# Designing an antibody Fv against antibiotic biosynthesis monooxygenase

The target is antibiotic biosynthesis monooxygenase from a Hydrogenedentes bacterium: MISVIAKIPLQEGKADEFTEAFKEVAKGVATEEGNFLYSLNFSKKEPDLAVIMERYQDKEALGVHSESDHYKAFGPRIKDLVAGPPEVVIMKEIIVA

The starting Fv, numbered sequentially along each chain: VH: QVQLQQPGTELVKPGASVKLSCKASGYNFTYYSYHWVKQRPGQGLEWIGHIRLLLDLVNYNEKFKRMATLTVDKSSSTAYMQLSSLTSEDSAVYYCARDDDLLNYIMDYWGQGTSVTVSS VL: EIQMTQTTSSLSASLGDRVTISCRASQDISKSLNWYQQKPDGTVKLLIYYTSHLQSGVPSRFSGSGSGTDYSLTISNLEQEDIATYFCQQDKGRPRTFGGGTKLEIK

In silico complex, binder last:
């Protein structure tokens, strides 16, 4: 199992618009057999930093996600909402409760 | 400024191998995928494969799987393609291109290409 | 694998003309279609991604459209610098495949 954290800095005031785009891609992600978590999160301290938490069966499942129709549609939709380079960390799950 | 630097030419004898380089600068090398594309003179473009650094995956076009090997050196921000057992049919221009896996852009910057000539 | 067809291999037009280049996929590619420009010196640049999105730095006289299996690139108000070969490319499936290219010449 693989966990992913994606931190996406947004332009000021774009969190609602980003959330609408995320709702759409999340519908597609729900059809992926290899995905087990796909959540959008904002902290109070950083309201313009989108944090996506993800879980996948393996690297191949993550590859399928990144090449999916819904993911390819998502990028163009958020292009003008992003304020800086995303930070992505891909991790092997060691212990899960 | 994004740059992908490739050597201009390589002369290779039949049966030999060549290792083509694609040196990246101006961005975080490890967040991207690197594609390799072949173009024979006067012909179209053929996708050879890509190496996805963020996902740690390599995929090949089946046509090239027996002769091409894609690798990277993260410390020098360089993608490599080794072509083995070359014949005259492998004489072509070989391009590298980066792909932004994170924002779903495909092959948004290309190197200038390396012209490989296989002759005796 | 998905085959991409550009039935027009070469096209001649005048400065200022509007030109449309067609591209057809052997199956539905769900708008996962990109356009590239290759200049005579071999330089390749991305023009359009995901059917209709203009790459940064590309003149607005370039546009793309299509869905399913049928796609097109339109160049309005042709300029001398548009002399190039134009390739479509699908990224719906592996291997990635390109159309045969359409060479644009200005008479």
């Amino acid at each position: 199992m693989i966990s992913v954290i994606a931190k996406i800095p947004l332009q000021e005031g774009k969190a609602d618009e980003f959330t609408e785009a995320f709702k759409e891609v999340a519908k597609g992600v729900a059809t992926e057999e290899g995905n087990f978590l796909y959540s959008l999160n904002f902290s109070k301290k950083e309201p313009d930093l989108a944090v996506i938490m993800e879980r996948y069966q393996d690297k191949e499942a993550l590859g399928v996600h990144s090449e999916s129709d819904h993911y390819k549609a998502f990028g163009p939709r958020i292009k003008d909402l992003v304020a800086g380079p995303p930070e992505v960390v891909i991790m092997k799950e060691i212990i899960v409760a | 400024q994004v740059q992908l630097q490739q050597p201009g030419t390589e002369l290779v004898k039949p049966g030999a191998s060549v290792k083509l380089s694609c040196k990246a600068s101006g961005y975080n090398f490890t967040y991207y995928s690197y594609h390799w594309v072949k173009q024979r003179p006067g012909q179209g473009l053929e996708w050879i494969g890509h190496i996805r650094l963020l996902l740690d995956l390599v995929n090949y076009n089946e046509k090239f799987k027996r002769m091409a090997t894609l690798t990277v050196d993260k410390s020098s921000s360089t993608a490599y393609m080794q072509l083995s057992s070359l014949t005259s049919e492998d004489s072509a221009v070989y391009y590298c291109a980066r792909d932004d896996d994170l924002l779903n852009y495909i092959m948004d910057y290309w190197g200038q290409g390396t012209s490989v000539t296989v002759s005796s | 694998e998905i085959q991409m067809t550009q039935t027009t291999s070469s096209l001649s037009a005048s400065l200022g003309d509007r030109v449309t280049i067609s591209c057809r996929a052997s199956q539905d590619i769900s708008k996962s279609l990109n356009w590239y420009q290759q200049k005579p010196d071999g330089t390749v640049k991305l023009l359009i991604y995901y059917t209709s999105h203009l790459q940064s730095g590309v003149p607005s006289r370039f546009s793309g459209s299509g869905s399913g299996t049928d796609y097109s690139l339109t160049i309005s108000n042709l300029e001398q610098e548009d002399i190039a070969t134009y390739f479509c490319q699908q990224d719906k499936g592996r291997p990635r495949t390109f159309g045969g290219g359409t060479k644009l010449e200005i008479k």

All structures and binding effects described here are computed, not measured.

## The D69 helix and the P86 loop

The first candidate is VL K92L, at a CDR-L3 lysine that forms a salt bridge with target D69. Predicted affinity falls sharply. No reliable pose emerges, though losing the charge pair is a plausible cause.

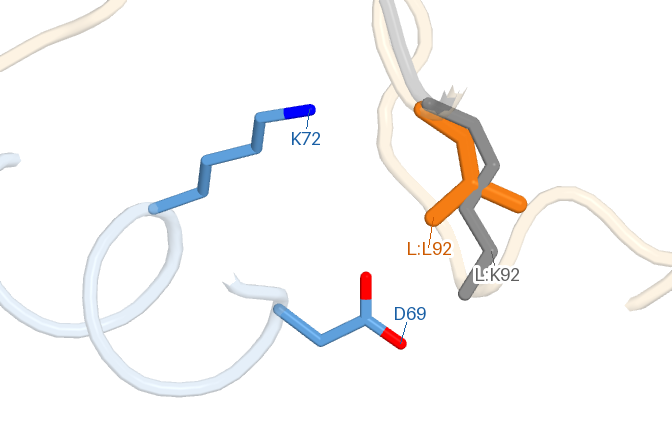
VL K92L near target D69 and K72, with the old side chain gray, the new one orange and target residues blue. In every panel, a dashed line is a polar contact in that particular model; only those that persist from model to model count as bonds in the text.

VH D100Y/L103F alters CDR-H3, where the aspartate has no lasting contact and the leucine grazes target G75, I78 and P86. The pair is predicted to boost binding and becomes the parent. VH Y100 lies against target P86 and hydrogen-bonds to its backbone, while VH F103 meets target I8 and P86. Aromatic rings probably cover this nonpolar patch better, though neither mutation is tested alone.

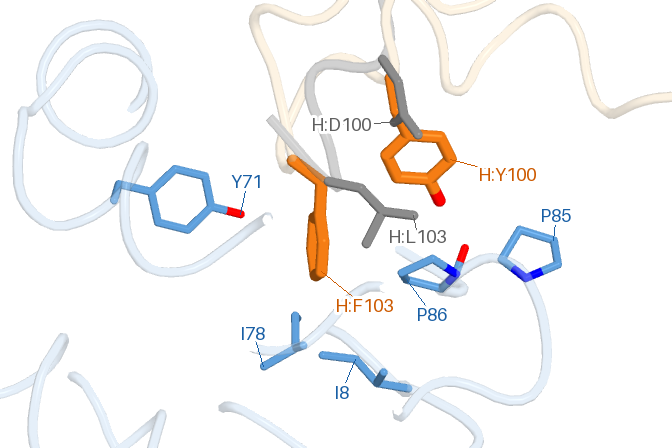
VH D100Y/L103F with target I8, Y71, I78, P85 and P86.

## The surrounding loops and CDR-H3

Next, VH L54F joins VL Y50T. The leucine brushes target K59 and I90, and the tyrosine rests on target K72, A73 and P76. This candidate underperforms badly in silico, with no dependable pose. Removing a broad ring from the helix may be responsible, as may the added bulk in CDR-H2.

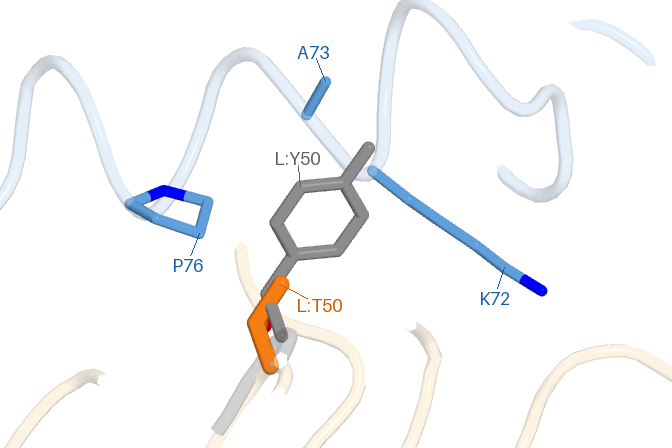
VL Y50T with target K72, A73 and P76.

VH Y31Q/L57V comes with VL H53Y. In the parent, VH Y31 touches target E87 and hydrogen-bonds to the V88 backbone, VH L57 skims target K59, and VL H53 sits on target P76. The result is a predicted gain, and all three carry forward. VH Q31 keeps the hydrogen bond and lies along both target E87 and V88, which VH L54 now also contacts. VL Y53 stays on target P76, and VH V57 makes no regular contact. A closer fit along the strand could explain the improvement, but the credit cannot be divided.

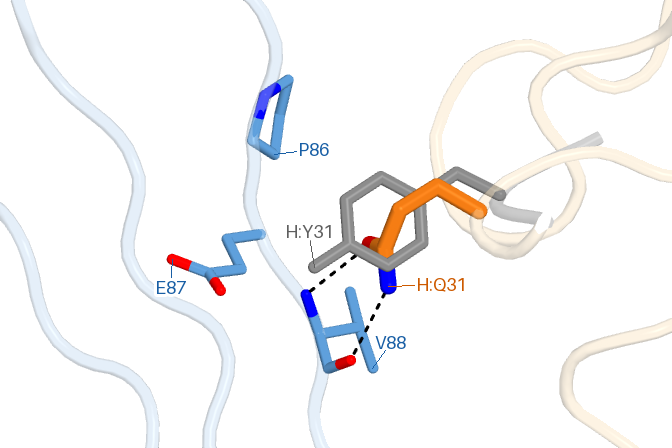
VH Y31Q with target P86, E87 and V88.

VH I106A shortens a CDR-H3 residue with no persistent target contact. It outperforms the parent in silico and replaces it. The alanine makes no steady contact either, but neighboring VH Y105 now settles against target G75 and K79, suggesting that the smaller side chain lets the loop seat differently.

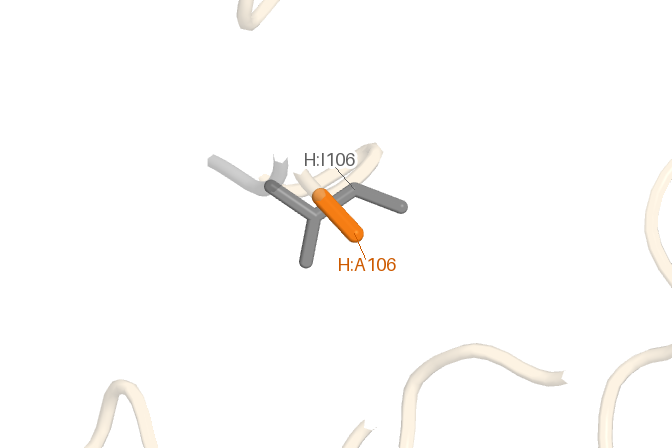
VH I106A, with no target residue near enough to draw.

## Around target K72, K79 and P86

VH D101I is combined with VL S32D/Q55E. The aspartate has no stable target partner, the serine just reaches target K72, and the glutamine hydrogen-bonds to target K79. The predicted loss is large. Both new acids form salt bridges with those lysines, and VH I101 grazes target Y71. However, VH Y100 leaves target P85 and VH F103 leaves target I8 and V88, which may cost more than the charge pairs return.

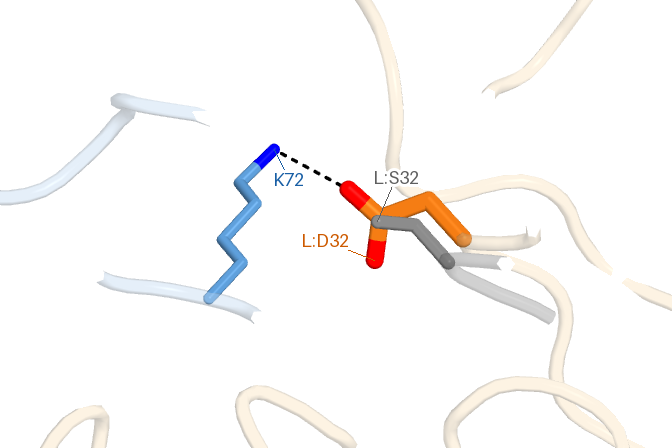
VL S32D beside target K72.

VH Y100N/F103K, with VL S30A, replaces the rings covering target I8, P85, P86 and V88, and a serine lightly touching target D69. The candidate is predicted to bind much worse. VH N100 loses regular contact, VH K103 retains only target P86, and VL A30 remains marginal. Polar side chains seem a poor match for the nonpolar patch.

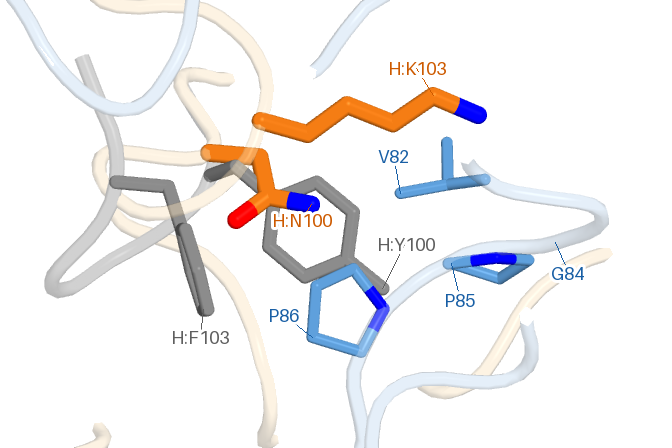
VH Y100N/F103K with target V82, G84, P85 and P86, the old binder laid onto the new pose.

VH L55V accompanies VL S30P/Y49H. The leucine contacts target L62, the serine brushes target D69, and the framework tyrosine lies over target P76 and K79. Predicted affinity drops steeply. Yet VH V55 and VL H49 keep these partners, the histidine adds a hydrogen bond to target K79, and VL P30 presses against target D69. The contacts do not explain the result.

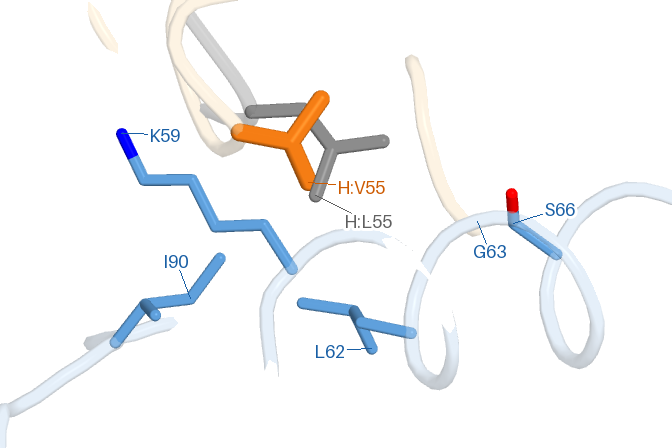
VH L55V with target K59, L62, G63, S66 and I90.

## CDR-H3 and its light-chain neighbors

VH D101I now appears alone, replacing the aspartate that lacks a steady target contact. It is predicted to diminish binding greatly. The isoleucine reaches target S66, but VH Y100 slips off target P85, VH F103 off target V88, and VH N104 no longer rests against target K72. The aspartate may help hold the loop in shape.

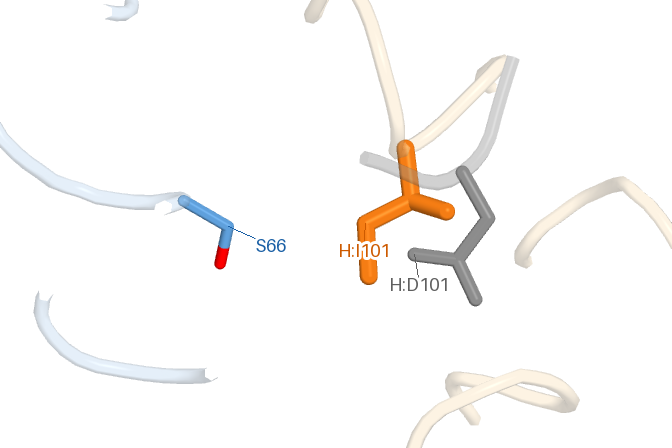
VH D101I beside target S66.

The same VH D101I is then paired with VL D91S, at a residue whose backbone hydrogen-bonds to target K72. Again there is a large predicted loss. The serine preserves that bond and the isoleucine skims target Y71, while VH Q31, Y100 and F103 lose contact with target E87, P85 and I8, respectively. Since VH D101I is damaging alone, the serine's effect is unclear.

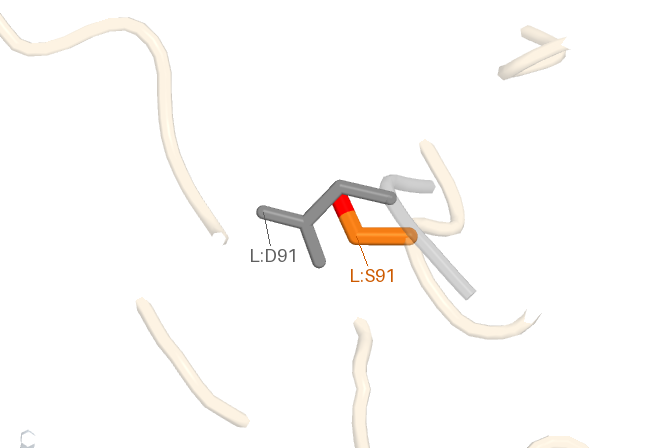
VL D91S, with no target residue within drawing range.

VH L102T changes a residue that hydrogen-bonds through its backbone to target Y71. The candidate is predicted to bind worse. Threonine keeps the bond and touches target V88, but VH F103 trades target V88 for G75, and VH Q31 and Y100 lose contact with target E87 and P85. Leucine's bulk may help position its neighbors.

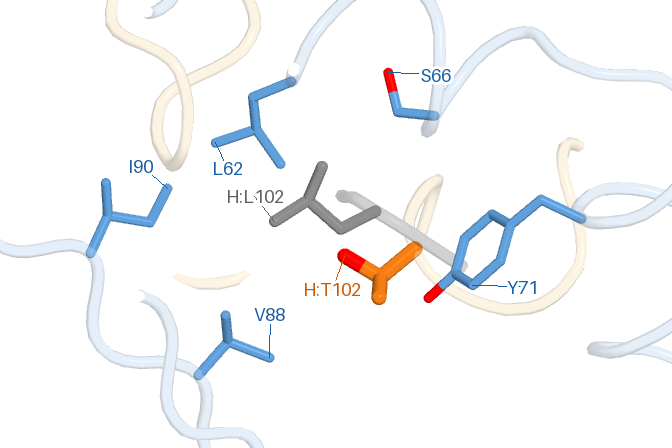
VH L102T among target L62, S66, Y71, V88 and I90.

VH F103Y/N104D/Y105D rewrites a stretch in which the phenylalanine covers target I8, P86 and V88, the asparagine hydrogen-bonds to the target K72 backbone, and the tyrosine meets target G75 and K79. It underperforms by a wide margin in silico. VH Y103 shifts to target Y71, F74 and P86, VH D104 forms a salt bridge with target K79, and VH D105 only grazes target K72. The loop appears to rearrange, giving up nonpolar contacts that the new charge pair does not replace.

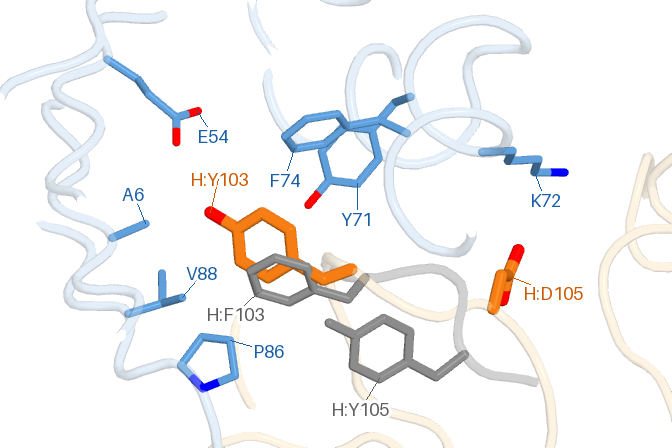
VH F103Y/Y105D with nearby target residues including Y71, K72, F74, P86 and V88.

VH L102A trims the leucine whose backbone bonds to target Y71. Predicted affinity falls. As with threonine, the bond survives, the new residue touches target V88, and VH Y100 loses target P85. New backbone hydrogen bonds from VH L55 and D56 to target K59 apparently do not compensate. Both smaller replacements suggest that leucine supports the loop's fit.

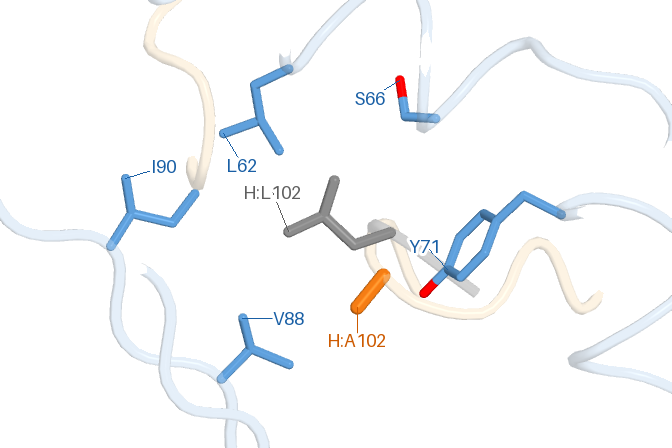
VH L102A among target L62, S66, Y71, V88 and I90.

## CDR-L1 and CDR-H1

VL S32D, by itself, replaces the serine at the fringe of target K72. It is predicted to diminish binding, even though the aspartate forms a salt bridge with that lysine and VH L102 gains contact with target V88. The contacts offer no clear cause, though stripping water from the carboxylate could cost more than the pairing returns.

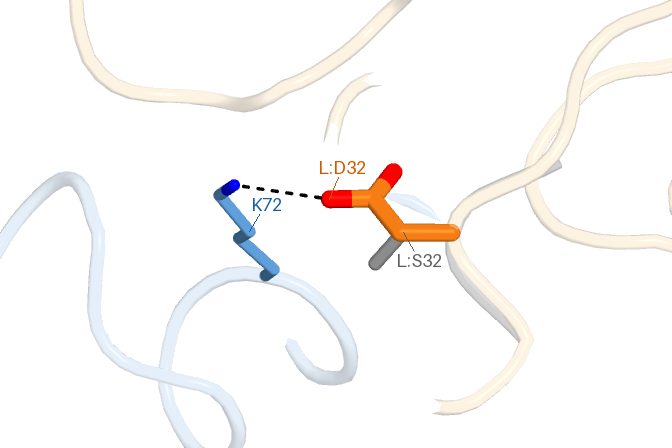
VL S32D on its own, beside target K72.

VH Q31R is tried with VL S30G/S32N. The glutamine lies against target E87 and bonds to the V88 backbone, while the serines lightly touch target D69 and K72. The candidate is predicted to bind far worse. VH R31 only skims target P86 and V88, VL G30 has no steady partner, and VL N32 brushes target D69 and K72. VH L54, VH Y100 and VL K92 also lose contacts. Losing the hydrogen bond to the strand may contribute, but it is not isolated.

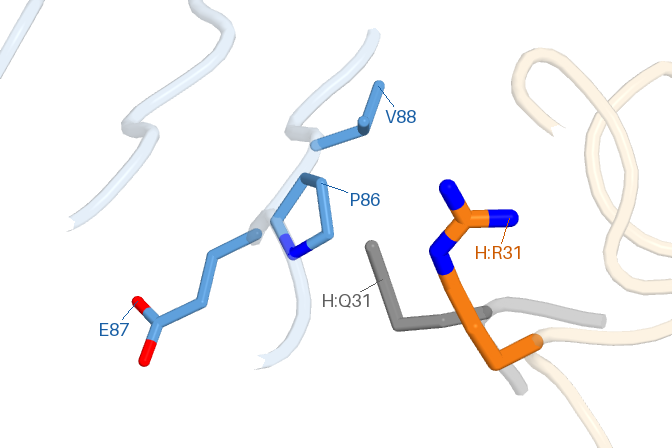
VH Q31R with target P86, E87 and V88.

## What the target wants

The best design carries VH Y31Q/L57V/D100Y/L103F/I106A and VL H53Y, and is predicted to bind far better than the starting Fv: VH: QVQLQQPGTELVKPGASVKLSCKASGYNFTQYSYHWVKQRPGQGLEWIGHIRLLLDVVNYNEKFKRMATLTVDKSSSTAYMQLSSLTSEDSAVYYCARDYDLFNYAMDYWGQGTSVTVSS VL: EIQMTQTTSSLSASLGDRVTISCRASQDISKSLNWYQQKPDGTVKLLIYYTSYLQSGVPSRFSGSGSGTDYSLTISNLEQEDIATYFCQQDKGRPRTFGGGTKLEIK

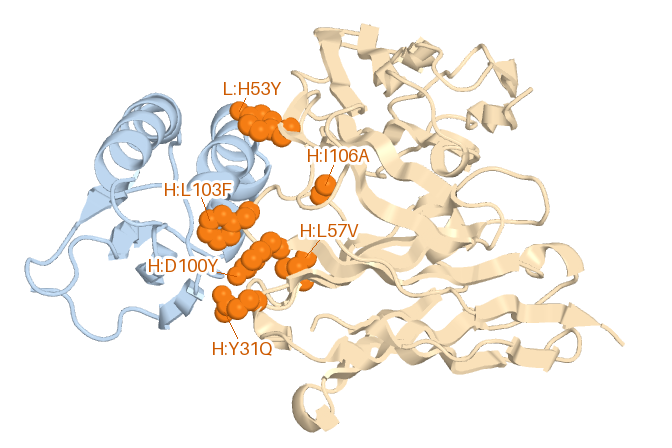
The final complex, with the target pale blue, the binder pale orange and side chains that differ from the start as orange spheres.

The predictions favor aromatic rings at VH 100 and 103 over the nonpolar patch of target I8, P85, P86 and V88, with VH Q31 hydrogen-bonding to the strand backbone. Within CDR-H3 they favor aspartate at VH 101, leucine at VH 102 and a small residue at VH 106, probably for loop shape.

Along the helical surface from target K72 to K79, the favored design places tyrosines at VH 105 and VL 49, 50 and 53. It keeps VH L55 on target L62 and offers positive charges to the target's acids: VL K92 to D69, and VH R52 and VL R96 to E67. Of these, only the lysine is tested.

The predictions argue against removing that lysine, swapping the CDR-H3 rings for small polar or charged residues, or making VH 101 hydrophobic. They also discourage adding acids to pair with target K72 or K79: every candidate that does so forms a new salt bridge in the model, yet is predicted to bind worse.